Reading a minibinder's interface with an FMN reductase

The target is an NADPH-dependent FMN reductase from Pseudomonadota: MQVVSLSGSPSPRSRSAWLLEWAHKHLAPRAKTARQLNLRGLPAFSLLTADFRDPDLCSAIDAVLDADVVLVGTPVYKAAYSGLLKTFLDLLPQDALAGKVVLPLATGGSPVHLLAIDYALKPVLGALGARHLLDGVFVADSQMPPHDTLGYLPDDAVLARLERALAPLAAQWPALPHSTPSRLPITESA

The starting binder has 90 residues: LSRLSAEEYRALLLEILEHAMRKIEENGVSPKDARGVLKYLKAFLRSIGFALAVGEGEFDAIFDEYLAFFDDDDDDDDDDDDDFFRRFRR

A model of the two together, with the target as the first chain:
């Protein structure tokens, strides 16, 4: 399994980014490669001007095109996903998500918008050719309080929902044996 | 037909609502916030023409049935902060 995650949070400390890191850790036994793309770290002028000559942008787009599994993490802003995420998704070629398994993860202050995954984000992912869209997970901010050493500490119900959301991936990609040639997870083993 | 019938739209509406109910349950949402989720969904589906496709009266009646699953002790779903983010940028 080649895994890429798209972190759409503009904040350096982010609940949605934490969920992506958690998912990478739990997929690591099945991943040949893993890469977390912090979209806030991409060149802003290149993002906003669609500068396809920018090597950081090209590298990020290629990581998506080469992946088997795409994790999409975002805060809920204005009943939707972040503008930062949309700016990057706008640069993906037609059908960029075709043949991939896509898992959306979202966080927000109000559970009233928990369906933003379904009615704001998934339509965009579908327009990019995603046909294997997993149901996804919304987590309210109050269910992930800050923690001094772990960053955040989700309650057990949240962790159970996250494990259930990853179960289809674990079923499709079994754990790699320890005798497997070296793998270099970008975010899990560092 | 090149378009779904009103009965087919009704069936799709029920599938949408059952999915929403599962998401509400999974998230452990309070009855007041659950009504907010359903009101968000109702407004969204109305904005894309779902109410006309099902029939306005039938659409409202179906949503009323789902809203009735939640406690009616607070019929006022105003969780709008009146001026927490009201900024006067001057």
């Amino acid at each position: 399994m080649q895994v890429v995650s798209l972190s759409g949070s503009p904040s350096p400390r982010s609940r949605s980014a934490w969920l992506l890191e958690w998912a990478h850790k739990h997929l690591a036994p099945r991943a040949k490669t893993a890469r977390q793309l912090n979209l806030r770290g991409l060149p802003a002028f290149s993002l906003l001007t669609a500068d396809f000559r920018d090597p950081d942008l090209c590298s990020a787009i290629d990581a998506v095109l080469d992946a088997d599994v795409v994790l999409v993490g975002t805060p809920v802003y204005k009943a939707a996903y972040s503008g930062l995420l949309k700016t990057f998704l706008d640069l993906l070629p037609q059908d960029a998500l075709a043949g991939k398994v896509v898992l959306p993860l979202a966080t927000g202050g109000s559970p009233v918008h928990l369906l933003a995954i379904d009615y704001a984000l998934k339509p965009v992912l579908g327009a990019l050719g995603a046909r294997h869209l997993l149901d996804g997970v919304f987590v309210a901010d109050s269910q992930m309080p800050p923690h001094d050493t772990l960053g955040y500490l989700p309650d057990d119900a949240v962790l159970a929902r996250l494990e259930r959301a990853l179960a289809p991936l674990a079923a499709q990609w079994p754990a790699l044996p320890h005798s497997t040639p070296s793998r270099l997870p970008i975010t899990e083993s560092a | 037909l090149s378009r779904l019938s009103a009965e087919e739209y009704r069936a799709l509406l029920l599938e949408i609502l059952e999915h929403a109910m599962r998401k509400i349950e999974e998230n452990g949402v309070s009855p007041k916030d659950a009504r907010g989720v359903l009101k968000y969904l109702k407004a969204f589906l109305r904005s894309i023409g779902f109410a006309l496709a099902v029939g306005e009266g039938e659409f409202d009646a179906i949503f009323d049935e789902y809203l009735a699953f939640f406690d009616d002790d607070d019929d006022d779903d105003d969780d709008d902060d009146d001026d927490f983010f009201r900024r006067f940028r001057r």

The site centres on a target helix bearing Leu114, Leu115 and Tyr119, flanked by the Pro111 to His113 loop, Asp135 and Arg161. The binder meets it with its first two helices. All structures and binding outcomes here are computer predictions, not measurements. Each step alters the working design, the best so far. Swaps are always in the binder, and the residues they touch are the target's.

Val37 rests on Val112, Leu114 and Leu115, and Tyr40 on His113 and Leu115. Is predicted binding preserved, improved or reduced following Val37Phe and Tyr40Ile?

Result: Greatly reduced. The model finds no reliable placement for the binder. Phenylalanine may crowd valine's space, while isoleucine may lack tyrosine's reach.

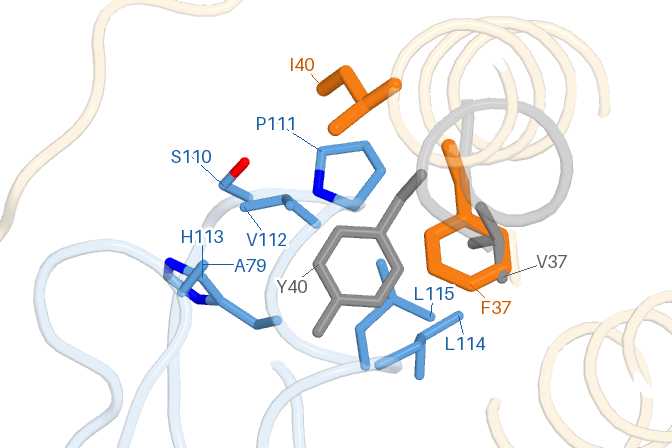
Val37Phe and Tyr40Ile by the target's Val112, His113, Leu114 and Leu115, with old side chains gray, new ones orange and target residues blue. In every panel, a dashed line is a polar contact in that particular model; the text goes by what most predictions agree on, which may be fewer bonds.

Ile16 grazes Tyr119, and Phe88 has no lasting target contact. Do Ile16His and Phe88Tyr bring stronger predicted binding?

Result: Yes, and both join the working design. His16 lies against Tyr119 and hydrogen-bonds to it, while Tyr88 makes no stable contact. Nearby, His19 gains a hydrogen bond to Asp118, and Lys23 reaches Leu114. Histidine's polar ring plausibly suits a tyrosine partner, though neither swap is tested alone.

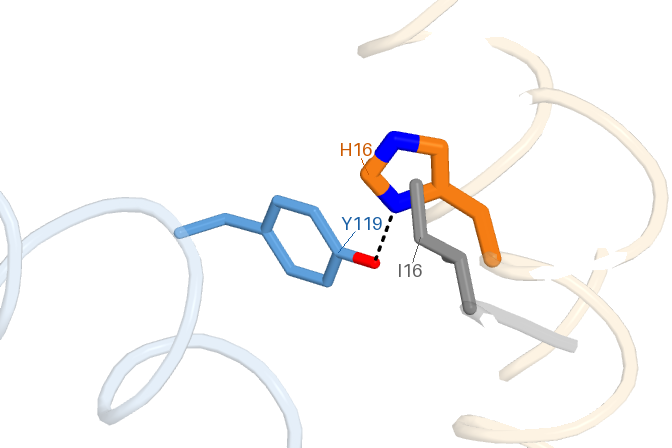
Ile16His beside the target's Tyr119.

Ala20 just brushes Leu115, and Leu41 sits against Leu115 and Tyr119. Should we expect Ala20Asn and Leu41Phe to leave binding intact, or change it?

Result: Change it, much for the worse in the model. Asn20 meets Leu115 and hydrogen-bonds to Tyr119, and Phe41 keeps leucine's partners. But Lys23 loses Leu114 and Tyr40 loses Leu115, so the added bulk may unseat its neighbours.

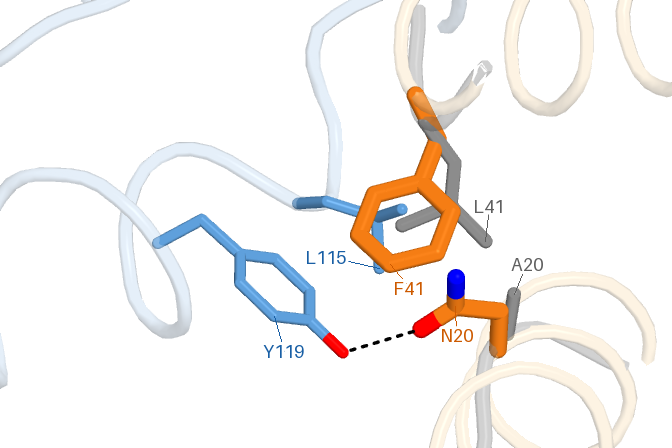
Leu41Phe and Ala20Asn near the target's Leu115 and Tyr119.

Asn27 touches Leu114 and hydrogen-bonds to Arg161, while Ile48 has no regular partner. True or false: Asn27Tyr and Ile48Arg change predicted binding very little.

Result: False; it improves, and both are carried forward. Tyr27 nestles against Leu114, Phe138 and Arg161 and hydrogen-bonds to the Phe138 backbone. Arg48 finds no partner here, and Leu41 slips off Leu115. A ring tipped with a hydroxyl seems well matched to a greasy patch beside an available backbone group.

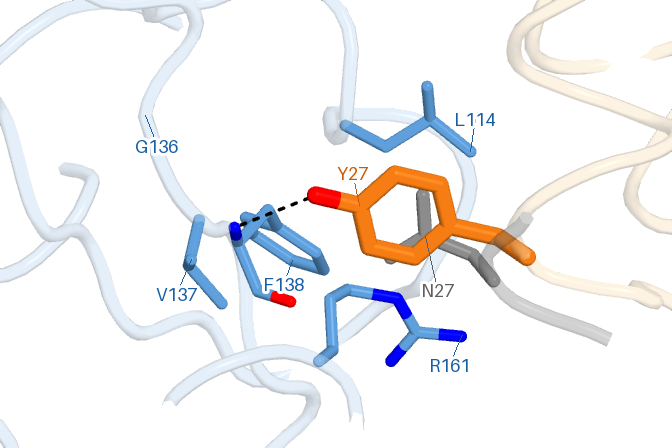
Asn27Tyr among the target's Leu114, Phe138 and Arg161.

Ala20 skims Leu115, Gly36 skims Val112, and Phe44 leans on Tyr119. Are Ala20Pro, Gly36Asp and Phe44Leu bad news for predicted binding?

Result: Yes, it suffers badly, and no dependable complex emerges. Proline can break a helix, and aspartate puts charge near a nonpolar valine. Either might be responsible, so we learn little about Leu44.

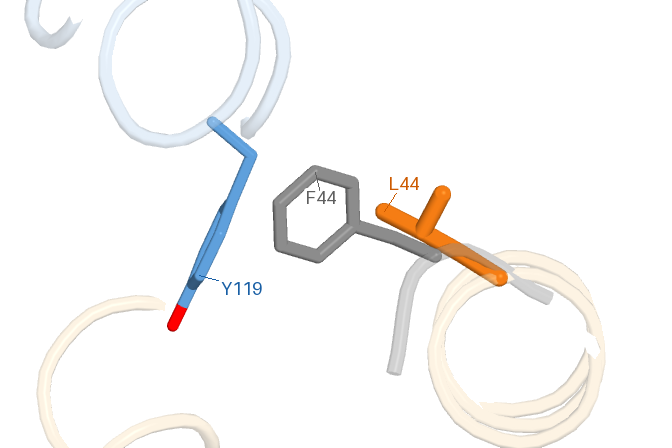
Phe44Leu by the target's Tyr119, with the variant overlaid on the earlier design's pose.

Tyr27 holds the Phe138 backbone, and Val37 covers Val112, Leu114 and Leu115. Do Tyr27Phe and Val37Met preserve, improve or reduce modelled binding?

Result: They reduce it sharply. Phe27 keeps Leu114 and Arg161 but loses Phe138, and Met37 lets go of Leu115. The missing hydroxyl is a reasonable suspect, as is the replacement of compact valine with a flexible chain.

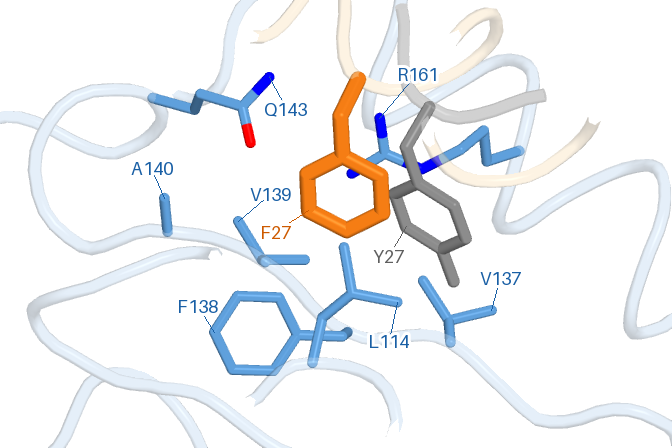
Tyr27Phe near the target's Leu114, Phe138 and Arg161.

Tyr27 lies along Leu114, Phe138 and Arg161, and Leu41 along Tyr119. Do Tyr27Asp and Leu41Arg strengthen predicted binding?

Result: No, it weakens greatly, leaving no trustworthy pose. Aspartate might seem a natural partner for Arg161, but both swaps put charge against largely nonpolar surface, which is probably costly.

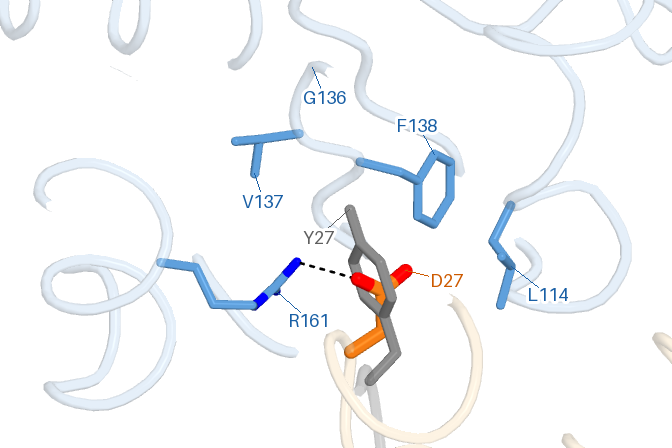
Tyr27Asp near the target's Leu114, Phe138 and Arg161.

Tyr9, Glu18 and Ile62 have no persistent contact with the target. Should we expect Tyr9Arg, Glu18Asp and Ile62Glu to leave binding intact?

Result: Yes, the prediction is about the same, and the working design stays as it is. The new residues also stay clear of the target, which likely explains the tolerance.

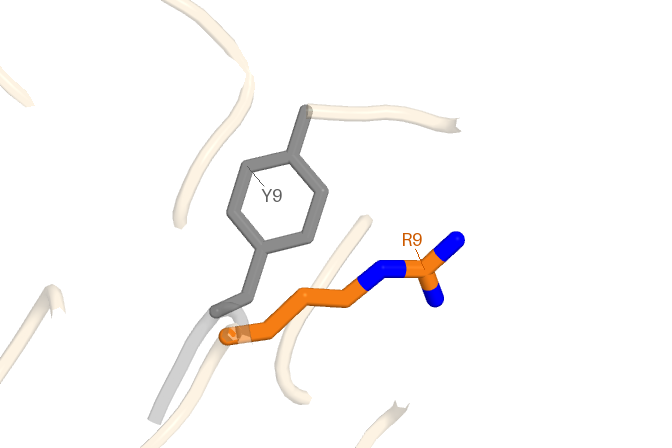
Tyr9Arg, with no target residue close enough to be drawn.

Ala20 barely reaches Leu115, Tyr27 bonds to Phe138, and Val37 sits on Val112 and both leucines. True or false: Ala20Lys, Tyr27Leu and Val37Ile hardly change predicted binding.

Result: False; it deteriorates markedly. Lys20 forms a salt bridge with Asp118, Leu27 gains a backbone hydrogen bond to Gln143, and Ile37 adds Pro111. Yet the binder shifts, the Phe138 hydrogen bond disappears, and Lys23 leaves Leu114 and Leu115. The new contacts apparently cannot repay the loss of the old fit.

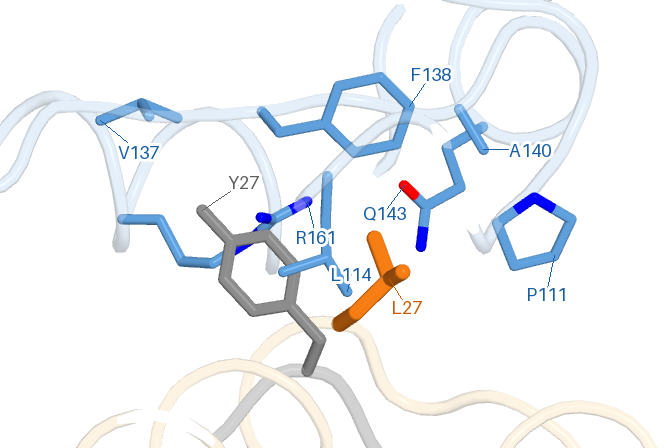
Tyr27Leu near the target's Pro111, Leu114, Phe138 and Gln143.

His16 pairs with Tyr119. Tyr40, in the working design, touches His113, Leu115, Ala116 and the target's Ala79, whose backbone it hydrogen-bonds. Do His16Phe and Tyr40Leu spell trouble for modelled binding?

Result: Yes, it falls steeply. Phe16 no longer engages the target, and Leu40 touches only Val112. Each swap removes a ring able to hydrogen-bond, suggesting that hydrophobicity alone is not enough at one or both positions.

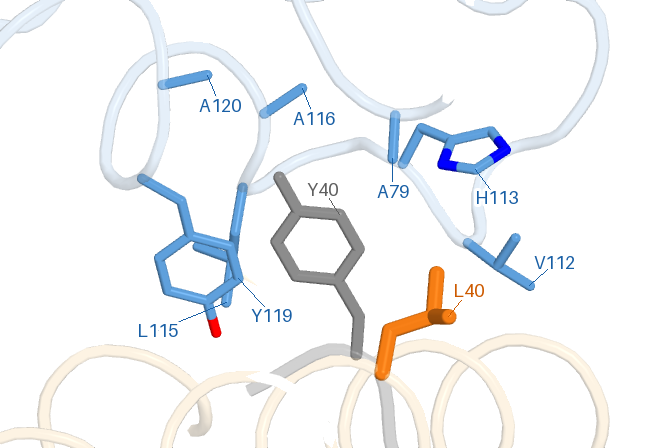
Tyr40Leu near the target's Ala79, Val112, His113 and Leu115.

Leu41 and Phe44 both press on Tyr119. Is predicted binding preserved, improved or reduced after Leu41Tyr and Phe44Gly?

Result: Strongly reduced. Tyr41 touches Leu115 and Tyr119, and Gly44, Ser47 and Arg48 all form hydrogen bonds with Tyr119, but His16 loses its hold on that residue. This loss may outweigh the gains, and glycine may also loosen the helix.

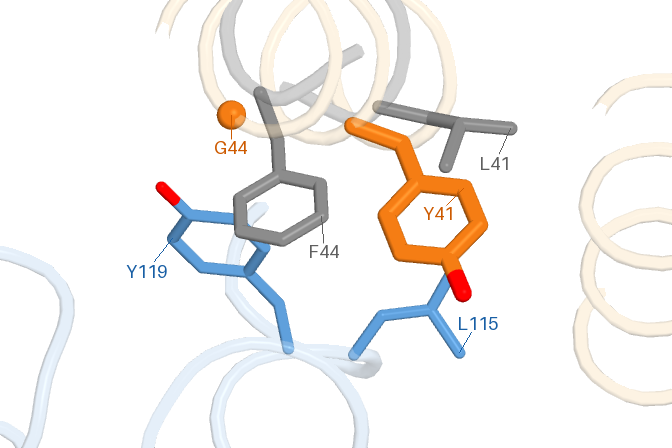
Leu41Tyr and Phe44Gly by the target's Leu115 and Tyr119.

Tyr27 and Tyr40 bond to the target's backbone at Phe138 and Ala79 respectively. Do Tyr27Glu and Tyr40Val give stronger predicted binding?

Result: No, far weaker. Glu27 makes a salt bridge with Arg161 and still touches Leu114 and Phe138, while Val40 keeps only His113. Both tyrosine hydrogen bonds vanish, as does Glu26's backbone bond to Arg161. A salt bridge seems poor compensation.

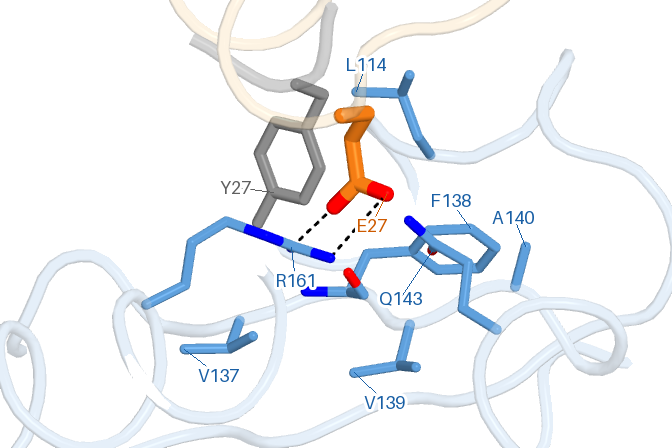
Tyr27Glu near the target's Leu114, Phe138 and Arg161.

Lys23 stretches over Leu114 and Leu115 and pairs with Asp135, Tyr27 meets Phe138, and Leu41 meets Tyr119. Should we expect Lys23Phe, Tyr27Asp and Leu41Phe to change binding?

Result: Yes, the prediction is far worse, with no convincing docked arrangement. Phenylalanine cannot supply lysine's charge, but the other two swaps have each appeared in weaker designs already, so Lys23's share is unknown.

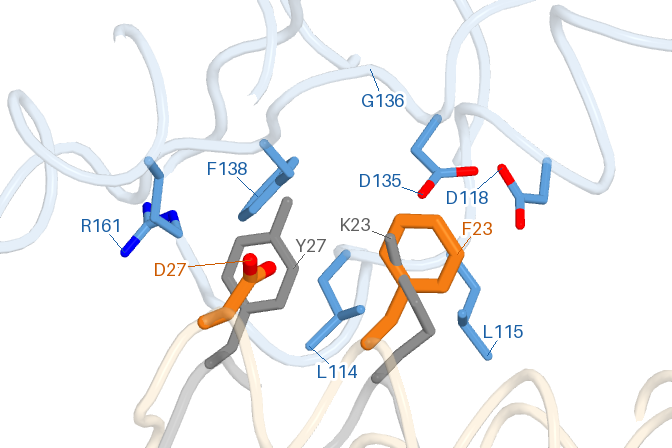
Lys23Phe and Tyr27Asp near the target's Leu114, Leu115, Asp135 and Arg161.

Again Tyr27 starts on Leu114, Phe138 and Arg161, and Leu41 on Tyr119. True or false: Tyr27Phe with Leu41Phe makes little difference to predicted binding.

Result: False; it drops a long way. Phe27 spreads to Pro111 and Gln143, and Phe41 adds Leu115. However, the Phe138 hydrogen bond goes, Lys23 loses Leu114 and Asp135, and Glu26 loses Arg161. Broader packing does not appear to replace those polar links.

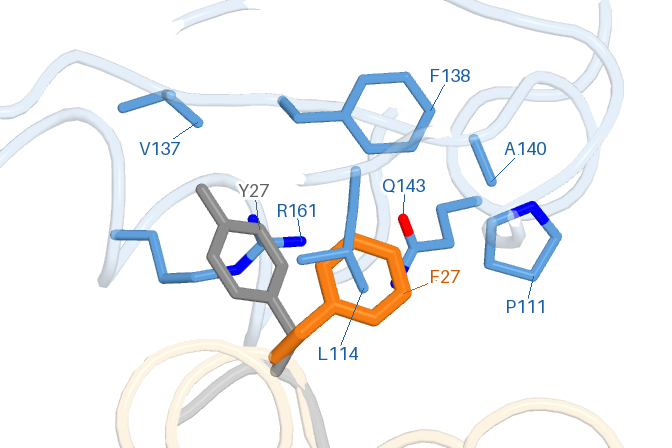
Tyr27Phe among the target's Pro111, Leu114, Phe138, Gln143 and Arg161.

Ala20 sits at the edge of Leu115, and Tyr27 against Leu114, Phe138 and Arg161. Are Ala20Gly and Tyr27Trp bad news for computed binding?

Result: Yes, it suffers heavily. Gly20 still only grazes Leu115. Trp27 touches Leu114, Val137 and Arg161 but misses Phe138, and Glu26's bond to Arg161 is lost. The larger ring probably cannot mimic tyrosine's geometry, and glycine may weaken the helix.

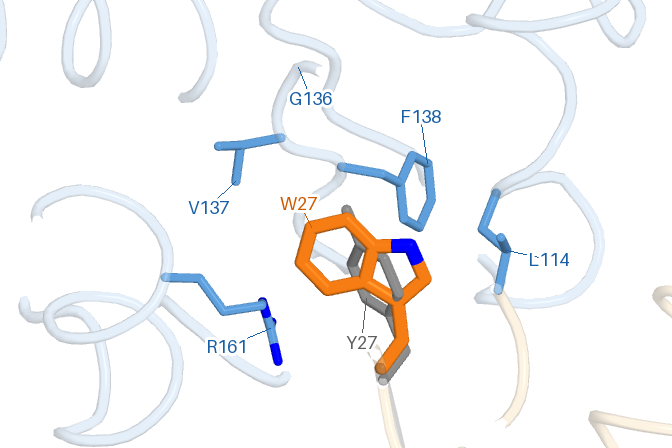
Tyr27Trp near the target's Leu114, Val137, Phe138 and Arg161.

Asp33 touches Pro111, Val37 touches Val112 and both leucines, and Leu41 touches Tyr119. Do Asp33Phe, Val37Phe and Leu41Lys preserve, improve or reduce predicted binding?

Result: They reduce it severely, and the binder's position becomes uncertain. That also happened with Phe37 earlier, which hints at crowding, though the other swaps could contribute.

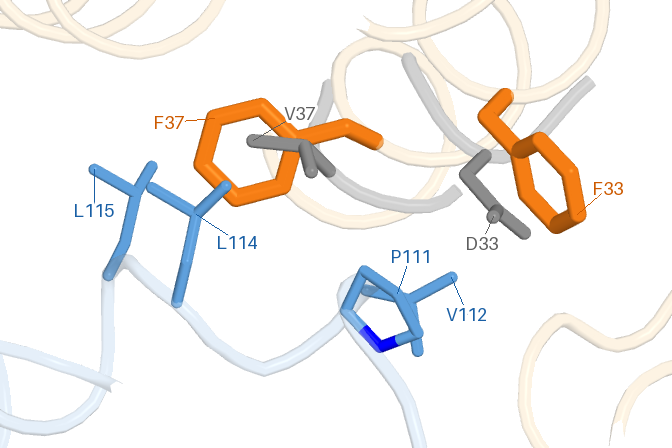
Val37Phe and Asp33Phe by the target's Pro111, Val112, Leu114 and Leu115, with the variant superposed on the earlier design's pose.

His19 hydrogen-bonds to Asp118, Ala43 has no consistent partner, and Phe44 rests on Tyr119. Do His19Phe, Ala43Val and Phe44Val bring stronger predicted binding?

Result: Yes, and all three enter the working design. Phe19 lies against Asp118 and Tyr119, Val44 keeps Tyr119, and Val43 makes no stable contact. Arg48 now hydrogen-bonds to the Tyr119 backbone. A smaller residue at 44 may let the helices close around that tyrosine, but the credit cannot be divided.

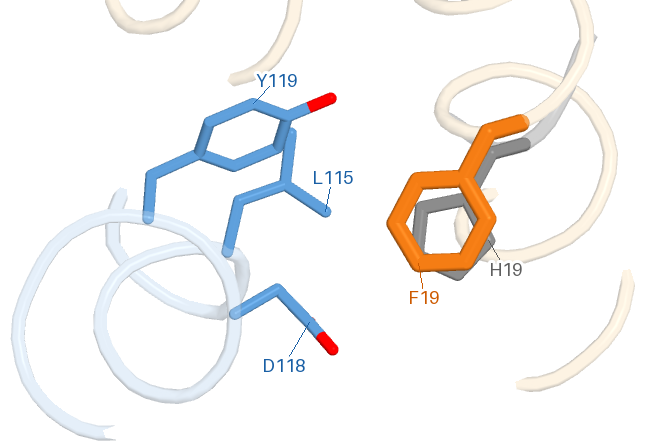
His19Phe by the target's Leu115, Asp118 and Tyr119.

Glu26 has a backbone hydrogen bond with Arg161, Tyr27 bonds to Phe138, and Asp33 touches Pro111. Should we expect Glu26Asp, Tyr27Lys and Asp33Glu to leave binding intact?

Result: No, the model makes it much worse. Asp26 loses contact, while Glu33 keeps Pro111. Lys27 still touches Leu114 and Phe138, but hydrogen-bonds to Gln143 instead and brings positive charge near Arg161, a likely source of repulsion.

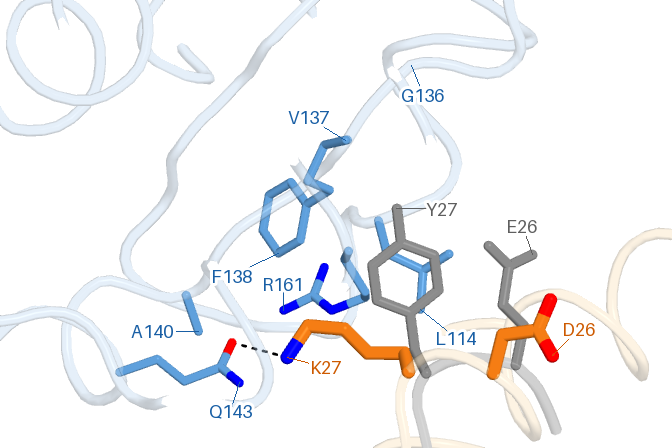
Tyr27Lys and Glu26Asp near the target's Leu114, Phe138, Gln143 and Arg161.

The best design overall carries Ile16His, His19Phe, Asn27Tyr, Ala43Val, Phe44Val, Ile48Arg and Phe88Tyr. Its modelled interface is confident, and it is predicted to bind far better than the start: LSRLSAEEYRALLLEHLEFAMRKIEEYGVSPKDARGVLKYLKVVLRSRGFALAVGEGEFDAIFDEYLAFFDDDDDDDDDDDDDFFRRYRR

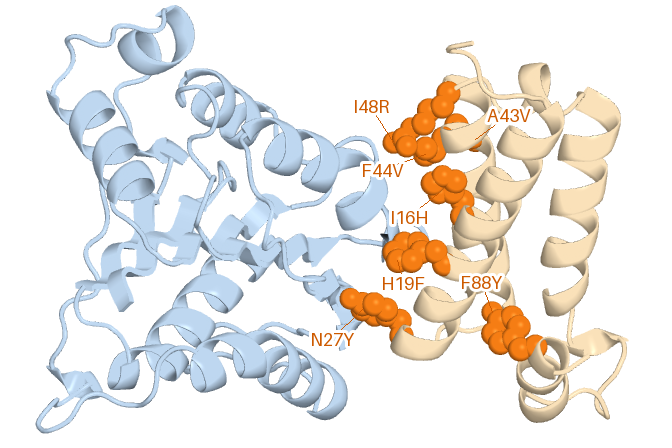
The whole final complex, with the target pale blue, the binder pale orange and side chains that differ from the start as orange spheres.

So what does this target want? The predictions favor tyrosines at binder positions 27 and 40, each combining ring packing with a hydrogen bond to the target's backbone, at Phe138 and Ala79 respectively. Every design replacing either tyrosine fares much worse, although always with other swaps present. Between them, compact Val37 and the long chain of Lys23 cover the target's Leu114 and Leu115, while Glu26 and Asp33 meet Arg161 and Pro111 at the rim.

Around the target's Tyr119, the predictions favor a hydrogen-bonding ring at binder position 16, an aromatic ring at 19, modest hydrophobic side chains at 41 and 44, and an arginine at 48 that reaches the backbone. They favor keeping alanine at 20, and they disfavor extra bulk at 37 or 41, charge at 27 or 41, and proline or glycine introduced into the contacting helices. Above all, they discourage gaining new contacts at the cost of the tyrosines' backbone bonds or His16's hold on Tyr119.